# Tuning an antibody against a DjlA N-terminal domain protein

The starting design is an antibody Fv lying across a largely helical face of its target, a co-chaperone DjlA N-terminal domain-containing protein from Hyphomicrobiales. All structures and binding effects here come from computation, not experiment.

Target: MDEAKANAREHFFAAIRTLAASSDSIQTRLINATESILQVTINEFEGDRELKIRFARILDLLAVDQDDLERTAVETAAHMTDFEAVKVADLICDFFIDLH

Starting design: VH: QVQLVESGGGVVQPGRSLRLSCAASGFTFSDYAMHWIRQSPGKGLEWVAIIFIVGSRKYYADSVKGRFTISRDNSKNTLYLQMNSLRAEDTAVYYCAKERVGRDLTGFAMDVWGQGTTVTVSS VL: DIQMTQSPSTLSTSVGDRVTITCRASQSIRSDLAWYQQKPGKAPKLLIYKASTLQSGVPSRFSGSGSGTEFTLTISSLQPDDFATYYCQQTWVVGTFGQGTKLEIK

A model of the two together, with the target as the first chain:
Amino acid sequence: MDEAKANAREHFFAAIRTLAASSDSIQTRLINATESILQVTINEFEGDRELKIRFARILDLLAVDQDDLERTAVETAAHMTDFEAVKVADLICDFFIDLH
Amino acid sequence: QVQLVESGGGVVQPGRSLRLSCAASGFTFSDYAMHWIRQSPGKGLEWVAIIFIVGSRKYYADSVKGRFTISRDNSKNTLYLQMNSLRAEDTAVYYCAKERVGRDLTGFAMDVWGQGTTVTVSS
Amino acid sequence: DIQMTQSPSTLSTSVGDRVTITCRASQSIRSDLAWYQQKPGKAPKLLIYKASTLQSGVPSRFSGSGSGTEFTLTISSLQPDDFATYYCQQTWVVGTFGQGTKLEIK
Repeated sequence: MDEAKANAREHFFAAIRTLAASSDSIQTRLINATESILQVTINEFEGDRELKIRFARILDLLAVDQDDLERTAVETAAHMTDFEAVKVADLICDFFIDLH
Repeated sequence: QVQLVESGGGVVQPGRSLRLSCAASGFTFSDYAMHWIRQSPGKGLEWVAIIFIVGSRKYYADSVKGRFTISRDNSKNTLYLQMNSLRAEDTAVYYCAKERVGRDLTGFAMDVWGQGTTVTVSS
Repeated sequence: DIQMTQSPSTLSTSVGDRVTITCRASQSIRSDLAWYQQKPGKAPKLLIYKASTLQSGVPSRFSGSGSGTEFTLTISSLQPDDFATYYCQQTWVVGTFGQGTKLEIK
């Protein structure tokens, strides 16, 4: 298993558990999963341009801004429709699968 | 009704610079990632660059990295491509394109393209 | 980089024919493939995204299929308006395009 992505695998697994193991709304689960995702930095993927761009897509859909990370992602997820939030959750799962 | 219009193409000598513009209308420009794609005479399509919704996120094809800069001005609904150190192989029609839906799982498919602007780099 | 290979490069055909164009990816792109039609002097037009979903306003004679590494675009009964160049694009990680298939009148 590639050690360079071990931090990303750990925190995306935690994000997936948050998405799966709660009775809260999908928006609330996505907000909580974002905390784990933010423990991963884009530079962890410098050797893999495809994963780097896919991670950047996830951050962009959550409207993550490096200067105001936590508040922006919470506001974005809280205003998603169920359909939008489910699609972002699905991208997170797909990304986790491809970390292996 | 959704429209993209490129401008700024022309004939330039190698080593010179050129700035392309793409004026957007008919949609909320700030909600979409945007692309530049080029097509050389007699050749197919080549992706050049993406700028994401958060405009600090930008990625380039290896053939242009370090020479081209993509940017956006959401207050003007305009996408830009600054092309420095131009080479003969940069000769192409340059298109801007809008991603289909920001949160739809279409990946990076592009549903609206501009008409293109021609860049010719020759001695 | 993911390479996309189309076949054939040129296809001579007649109105009413069933046409099949193939696109192969160098690695799995799941279903993240788009097809575009381009006529001379015009920008490409999106026909199909996610391998098989028709873009709004595209005639039902166009269809797409495939997943993983092999994909096809099919025109069930060719019309005069369909003579154009067709491009596939992997949409998995920013777009690499196939080299194109020119569809010509026989």

Numbering is sequential along each chain. Antibody residues carry VH or VL, and unprefixed residues are the target's. CDR-H2 lies along target residues K52 to V64, CDR-H3 reaches R57 and K87, and the light chain meets E50, I53, R54, D94 and D98. Each round mutates the incumbent, the best design so far.

## Round 1

VH Y59 rests against target K52, I53 and A56, while VH R103 grazes L61, T76, M80 and E84. What does VH Y59H/R103K do?

Computed binding goes down. The histidine misses A56, and the backbone of neighbouring VH Y60 loses its hydrogen bond to R49. The smaller ring may cover this patch less well.

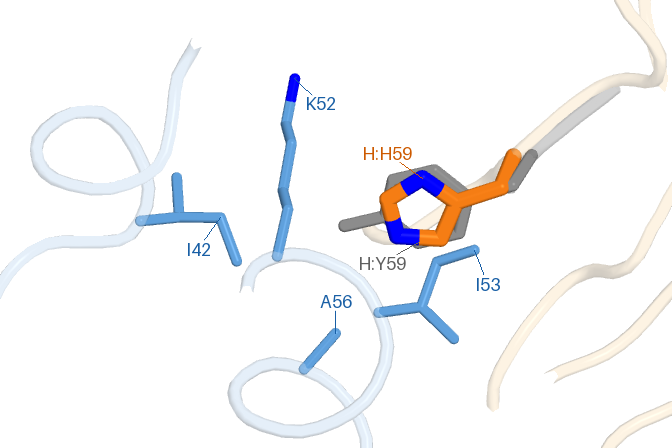
VH Y59H near target K52, I53 and A56, with the old side chain gray, the new one orange and the target blue. Throughout, dashed lines are the polar contacts of just the one model drawn; a bond that most other predictions lack is treated as absent in the text.

## Round 2

VH R57 lies against target A56 and L59, forms a salt bridge with D60 and hydrogen-bonds to the V64 backbone. VH L105 touches K87. How does VH R57K/L105Y fare?

The pair is predicted to be severely damaging, leaving no reliable pose. Lysine keeps the charge but may not reproduce arginine's spread of hydrogen bonds.

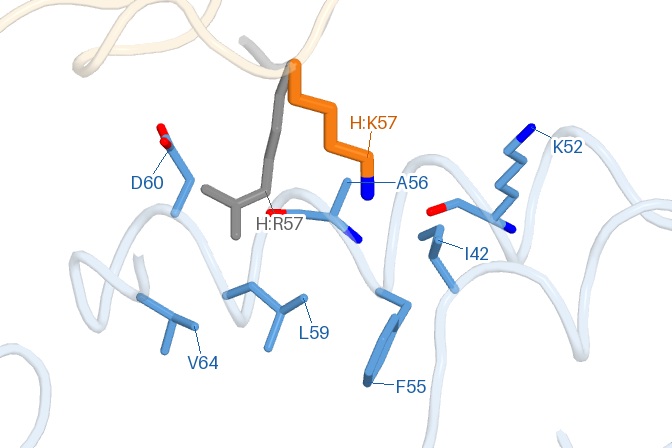
VH R57K near target A56, L59, D60 and V64, with the variant laid onto the earlier pose.

## Round 3

VH F52 sits against target R57 and D60, and VH L105 against K87. What follows from VH F52Y/L105I?

It is predicted to weaken binding. Yet the tyrosine adds a hydrogen bond to the target I53 backbone, and the isoleucine also reaches L61, E84 and V88. These contacts do not explain the decline.

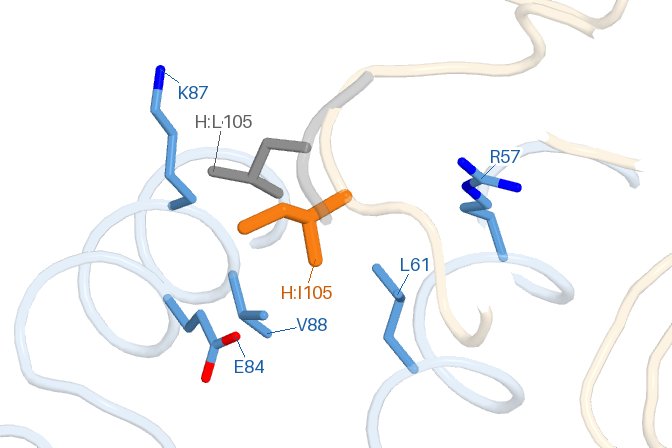
VH L105I near target L61, E84, K87 and V88, with the old binder laid onto the new pose.

## Round 4

VH E99 pairs with target R57, and VL V93 nestles among E50, I53 and R54. What about VH E99D with VL V93W?

Computed binding falls sharply, and the placement becomes uncertain. Tryptophan may be too bulky for a spot so close to the target helix.

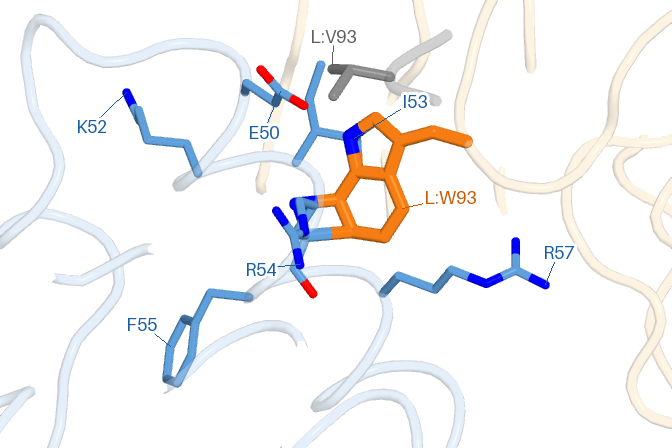
VL V93W near target E50, I53, R54 and R57.

## Round 5

VH R103 skims the target around M80 and E84, and VL V93 touches E50, I53 and R54. What happens with VH R103Q and VL V93L?

Computed binding goes down. The glutamine meets F83, but the leucine loses R54 and VL I2 loses E50. A longer side chain at VL 93 may push the light chain out of place.

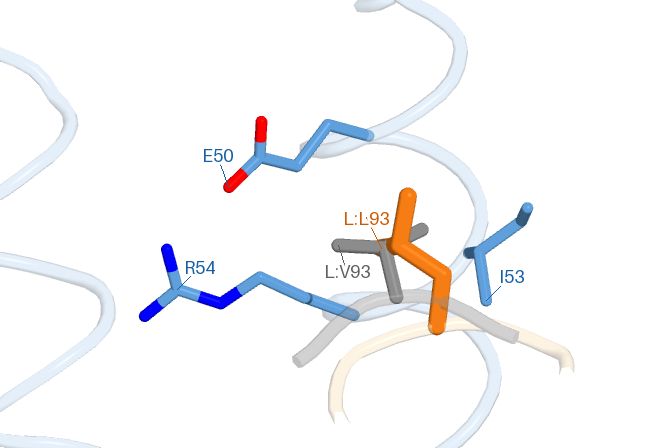
VL V93L near target E50, I53 and R54.

## Round 6

VH R57 bonds to target D60 and V64, and VH L105 contacts K87. How does VH R57K/L105V compare?

It is predicted to weaken binding greatly, with no dependable pose. The lysine shared with round 2 is a suspect, although both variants also replace VH L105.

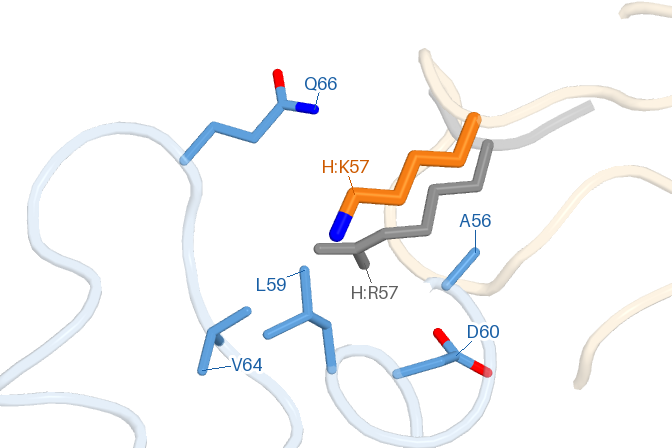
VH R57K near target A56, L59, D60 and V64.

## Round 7

VH I53 touches target D60 and bonds to it through its backbone, while VH Y59 covers K52, I53 and A56. What does VH I53L/Y59L bring?

The change is predicted to be very damaging, and no convincing complex emerges. Losing the flat aromatic face may matter, though the mutations cannot be separated.

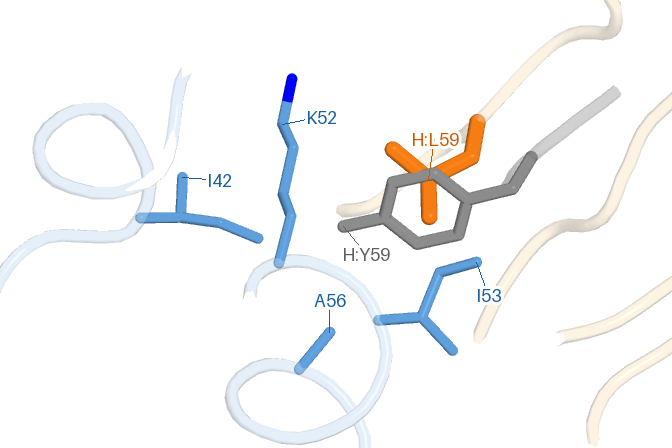
VH Y59L near target K52, I53 and A56.

## Round 8

VH R57 forms a salt bridge with target D60, and VL R30 does so with D94 and D98. What comes of VH R57P with VL R30S?

Computed binding drops steeply, leaving the pose unresolved. Two positive partners for the target's acids disappear, and proline may also distort CDR-H2.

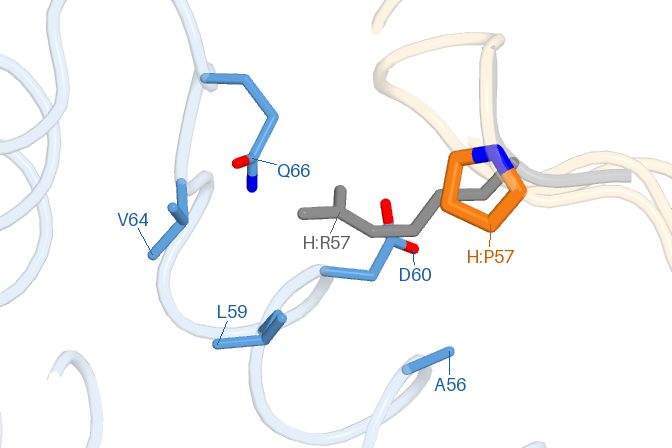
VH R57P near target A56, L59, D60 and V64.

## Round 9

VH I53 and VH V54 both hydrogen-bond to target D60 through their backbones. What is the effect of VH I53T/V54F?

The pair is predicted to strengthen binding and joins the incumbent. Threonine keeps its backbone bond and adds a side-chain bond to D60, while phenylalanine trades its bond for contact with A63, V64 and D65. These gains seem to outweigh losing the VH R57 salt bridge and two light-chain contacts with E50.

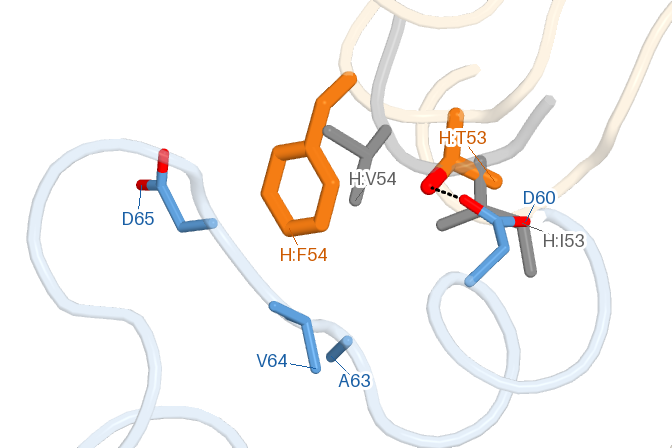
VH I53T/V54F near target D60, A63, V64 and D65.

## Round 10

VH D104 brushes target F83, and VL R30 pairs with D94 while lying near the positive R54. How do VH D104K and VL R30D fare?

These charge reversals are predicted to be damaging. The lysine only grazes L61 and E84, and the new aspartate faces D94, probably replacing attraction with repulsion.

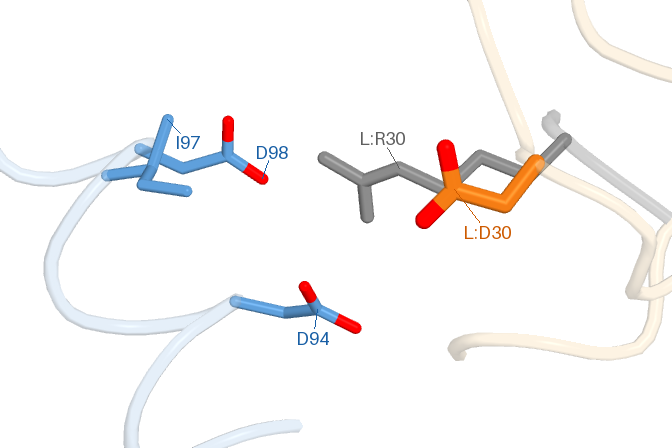
VL R30D near target D94, I97 and D98.

## Round 11

VH F52 covers target A56, R57 and D60. VL V93 touches E50, I53 and R54, and its backbone bonds to R57. What about VH F52L with VL V93L?

Computed binding goes far down, with no trustworthy placement. VL V93L still allowed a pose in round 5, which casts suspicion on the lost ring, although the background differs.

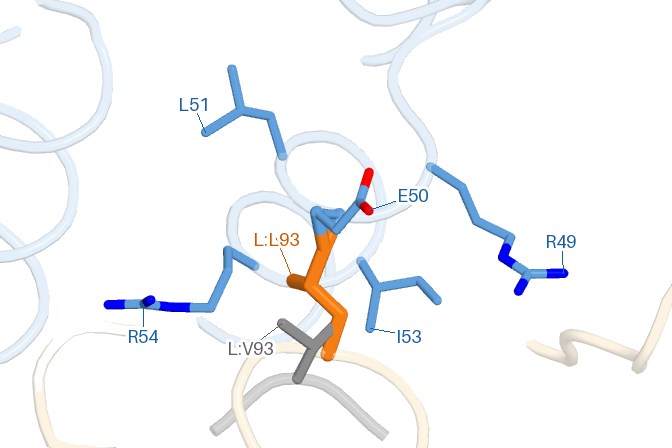
VL V93L near target E50, I53 and R54.

## Round 12

VH V101 has only a glancing contact with target L61, and VL W92 leans on R54. What follows from VH V101G with VL W92L?

The combination is predicted to be advantageous and is carried forward. Glycine makes no lasting target contact, and leucine still meets R54. The contacts offer no clear reason, though the loops may settle more easily with less bulk.

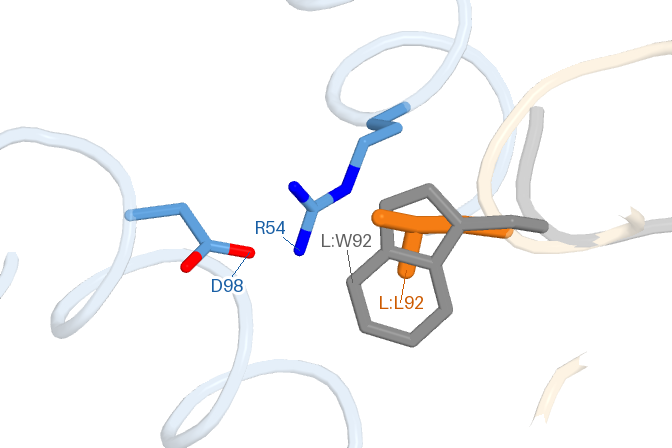
VL W92L near target R54 and D98.

## Round 13

VL R30 bridges target D94 and D98, and VL L92 touches R54. What does VL R30S/L92W do?

It is predicted to weaken binding. Tryptophan keeps the R54 contact, but serine loses both acids, and VH F108 leaves L91. The missing salt bridges are a plausible cause.

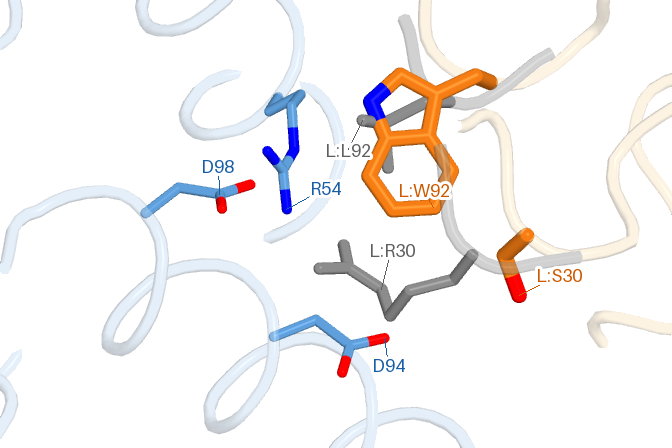
VL R30S/L92W near target R54, D94 and D98.

## Round 14

VH T53 bonds to target D60, while VH R57 contacts A56, L59 and the V64 backbone. How does VH T53V/R57E compare?

Computed binding goes down. Valine keeps only the backbone bond, and glutamate finds no steady partner. Removing a hydroxyl and adding negative charge both seem ill suited to the surroundings of D60.

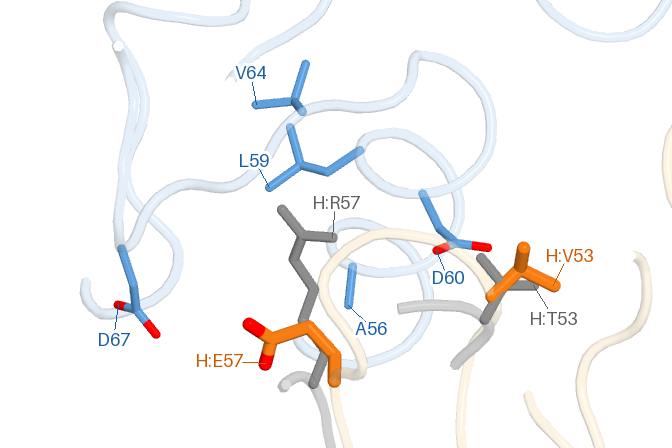
VH T53V/R57E near target A56, L59, D60 and V64.

## Round 15

VH F54 rests on target A63, and VL R30 pairs with D94 and D98. What happens with VH F54V and VL R30S?

The pair is predicted to be damaging. Valine recovers its backbone bond to D60, and the VH R57 salt bridge returns. That apparently cannot offset losing the A63 contact and the light chain's hold on both acids.

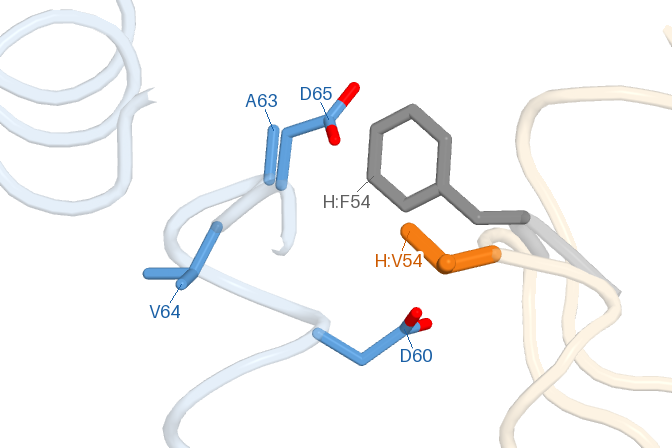
VH F54V near target D60, A63, V64 and D65.

## Round 16

VH E99 forms a salt bridge with target R57. VL V93 touches E50, I53 and R54, with a backbone bond to R57. What comes of VH E99D with VL V93S?

Computed binding goes up, and this becomes the incumbent. Aspartate keeps the salt bridge, serine hydrogen-bonds to the E50 backbone, and the VH G107 backbone now bonds to R57. Shorter or more polar side chains may allow a closer fit. Since VH E99D also appears in round 4, tryptophan is the likelier culprit there.

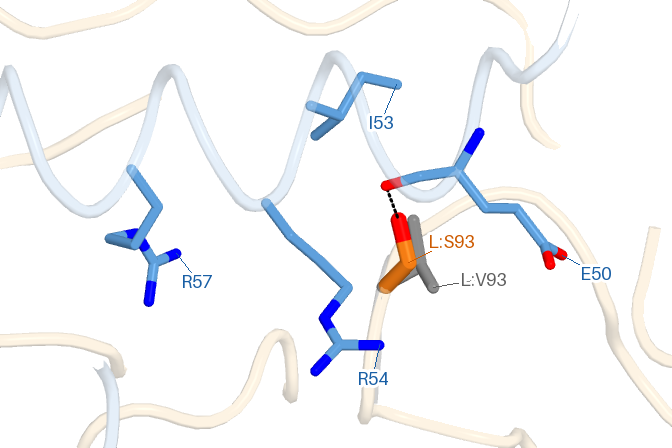
VL V93S near target E50, I53, R54 and R57.

## Round 17

VH R57 contacts target A56, L59 and V64, and VH R103 now stretches across L61, M80, E84 and V88. What does VH R57Q/R103Q bring?

It is predicted to weaken binding. The first glutamine just brushes A56, the second keeps only E84, and VL D1 and VL I2 lose E50. Arginine's reach probably helps at one or both sites.

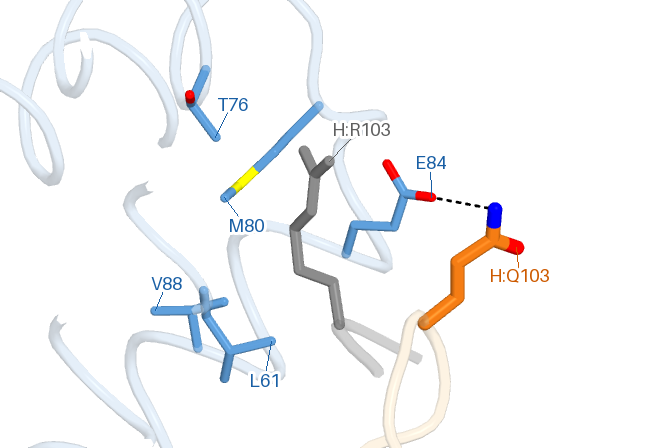
VH R103Q near target L61, M80, E84 and V88.

## The resulting design

The best design comes from round 16 and carries VH I53T/V54F/E99D/V101G and VL W92L/V93S. Its computed binding is far better than the start's, and its interface is modelled with confidence.

Final design: VH: QVQLVESGGGVVQPGRSLRLSCAASGFTFSDYAMHWIRQSPGKGLEWVAIIFTFGSRKYYADSVKGRFTISRDNSKNTLYLQMNSLRAEDTAVYYCAKDRGGRDLTGFAMDVWGQGTTVTVSS VL: DIQMTQSPSTLSTSVGDRVTITCRASQSIRSDLAWYQQKPGKAPKLLIYKASTLQSGVPSRFSGSGSGTEFTLTISSLQPDDFATYYCQQTLSVGTFGQGTKLEIK

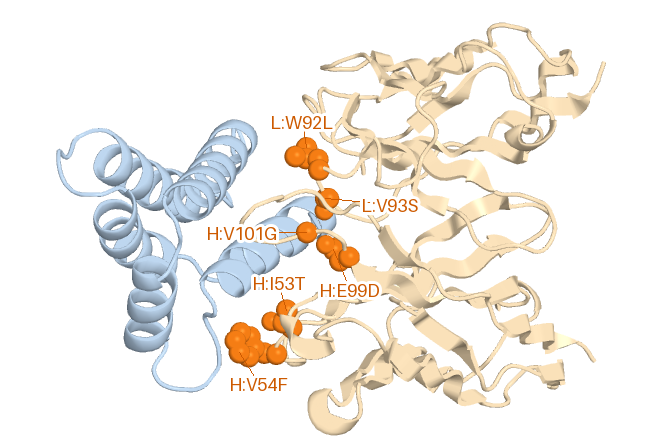
The whole final complex, with the target pale blue, the binder pale orange and the changed side chains as orange spheres.

## What this target wants

Mutations came in pairs, so preferences at single positions are inferences. Along the target helix from E50 to D60, the predictions favor aromatic rings at VH 52 and VH 59, threonine at VH 53 bonding to D60, and an acid at VH 99 facing R57. On the light chain they favor leucine at VL 92 against R54 and a small hydrogen-bonding serine at VL 93 beside E50.

Around that core, they favor phenylalanine at VH 54 over the A63 to D65 loop and three arginines: VH R57 reaching the V64 backbone, VH R103 spanning L61 to V88, and VL R30 pairing with D94 and D98. They disfavor replacing those arginines, even with lysine in the heavy chain, as well as shrinking the rings, enlarging VL 93 or placing an acid opposite D60 or D94.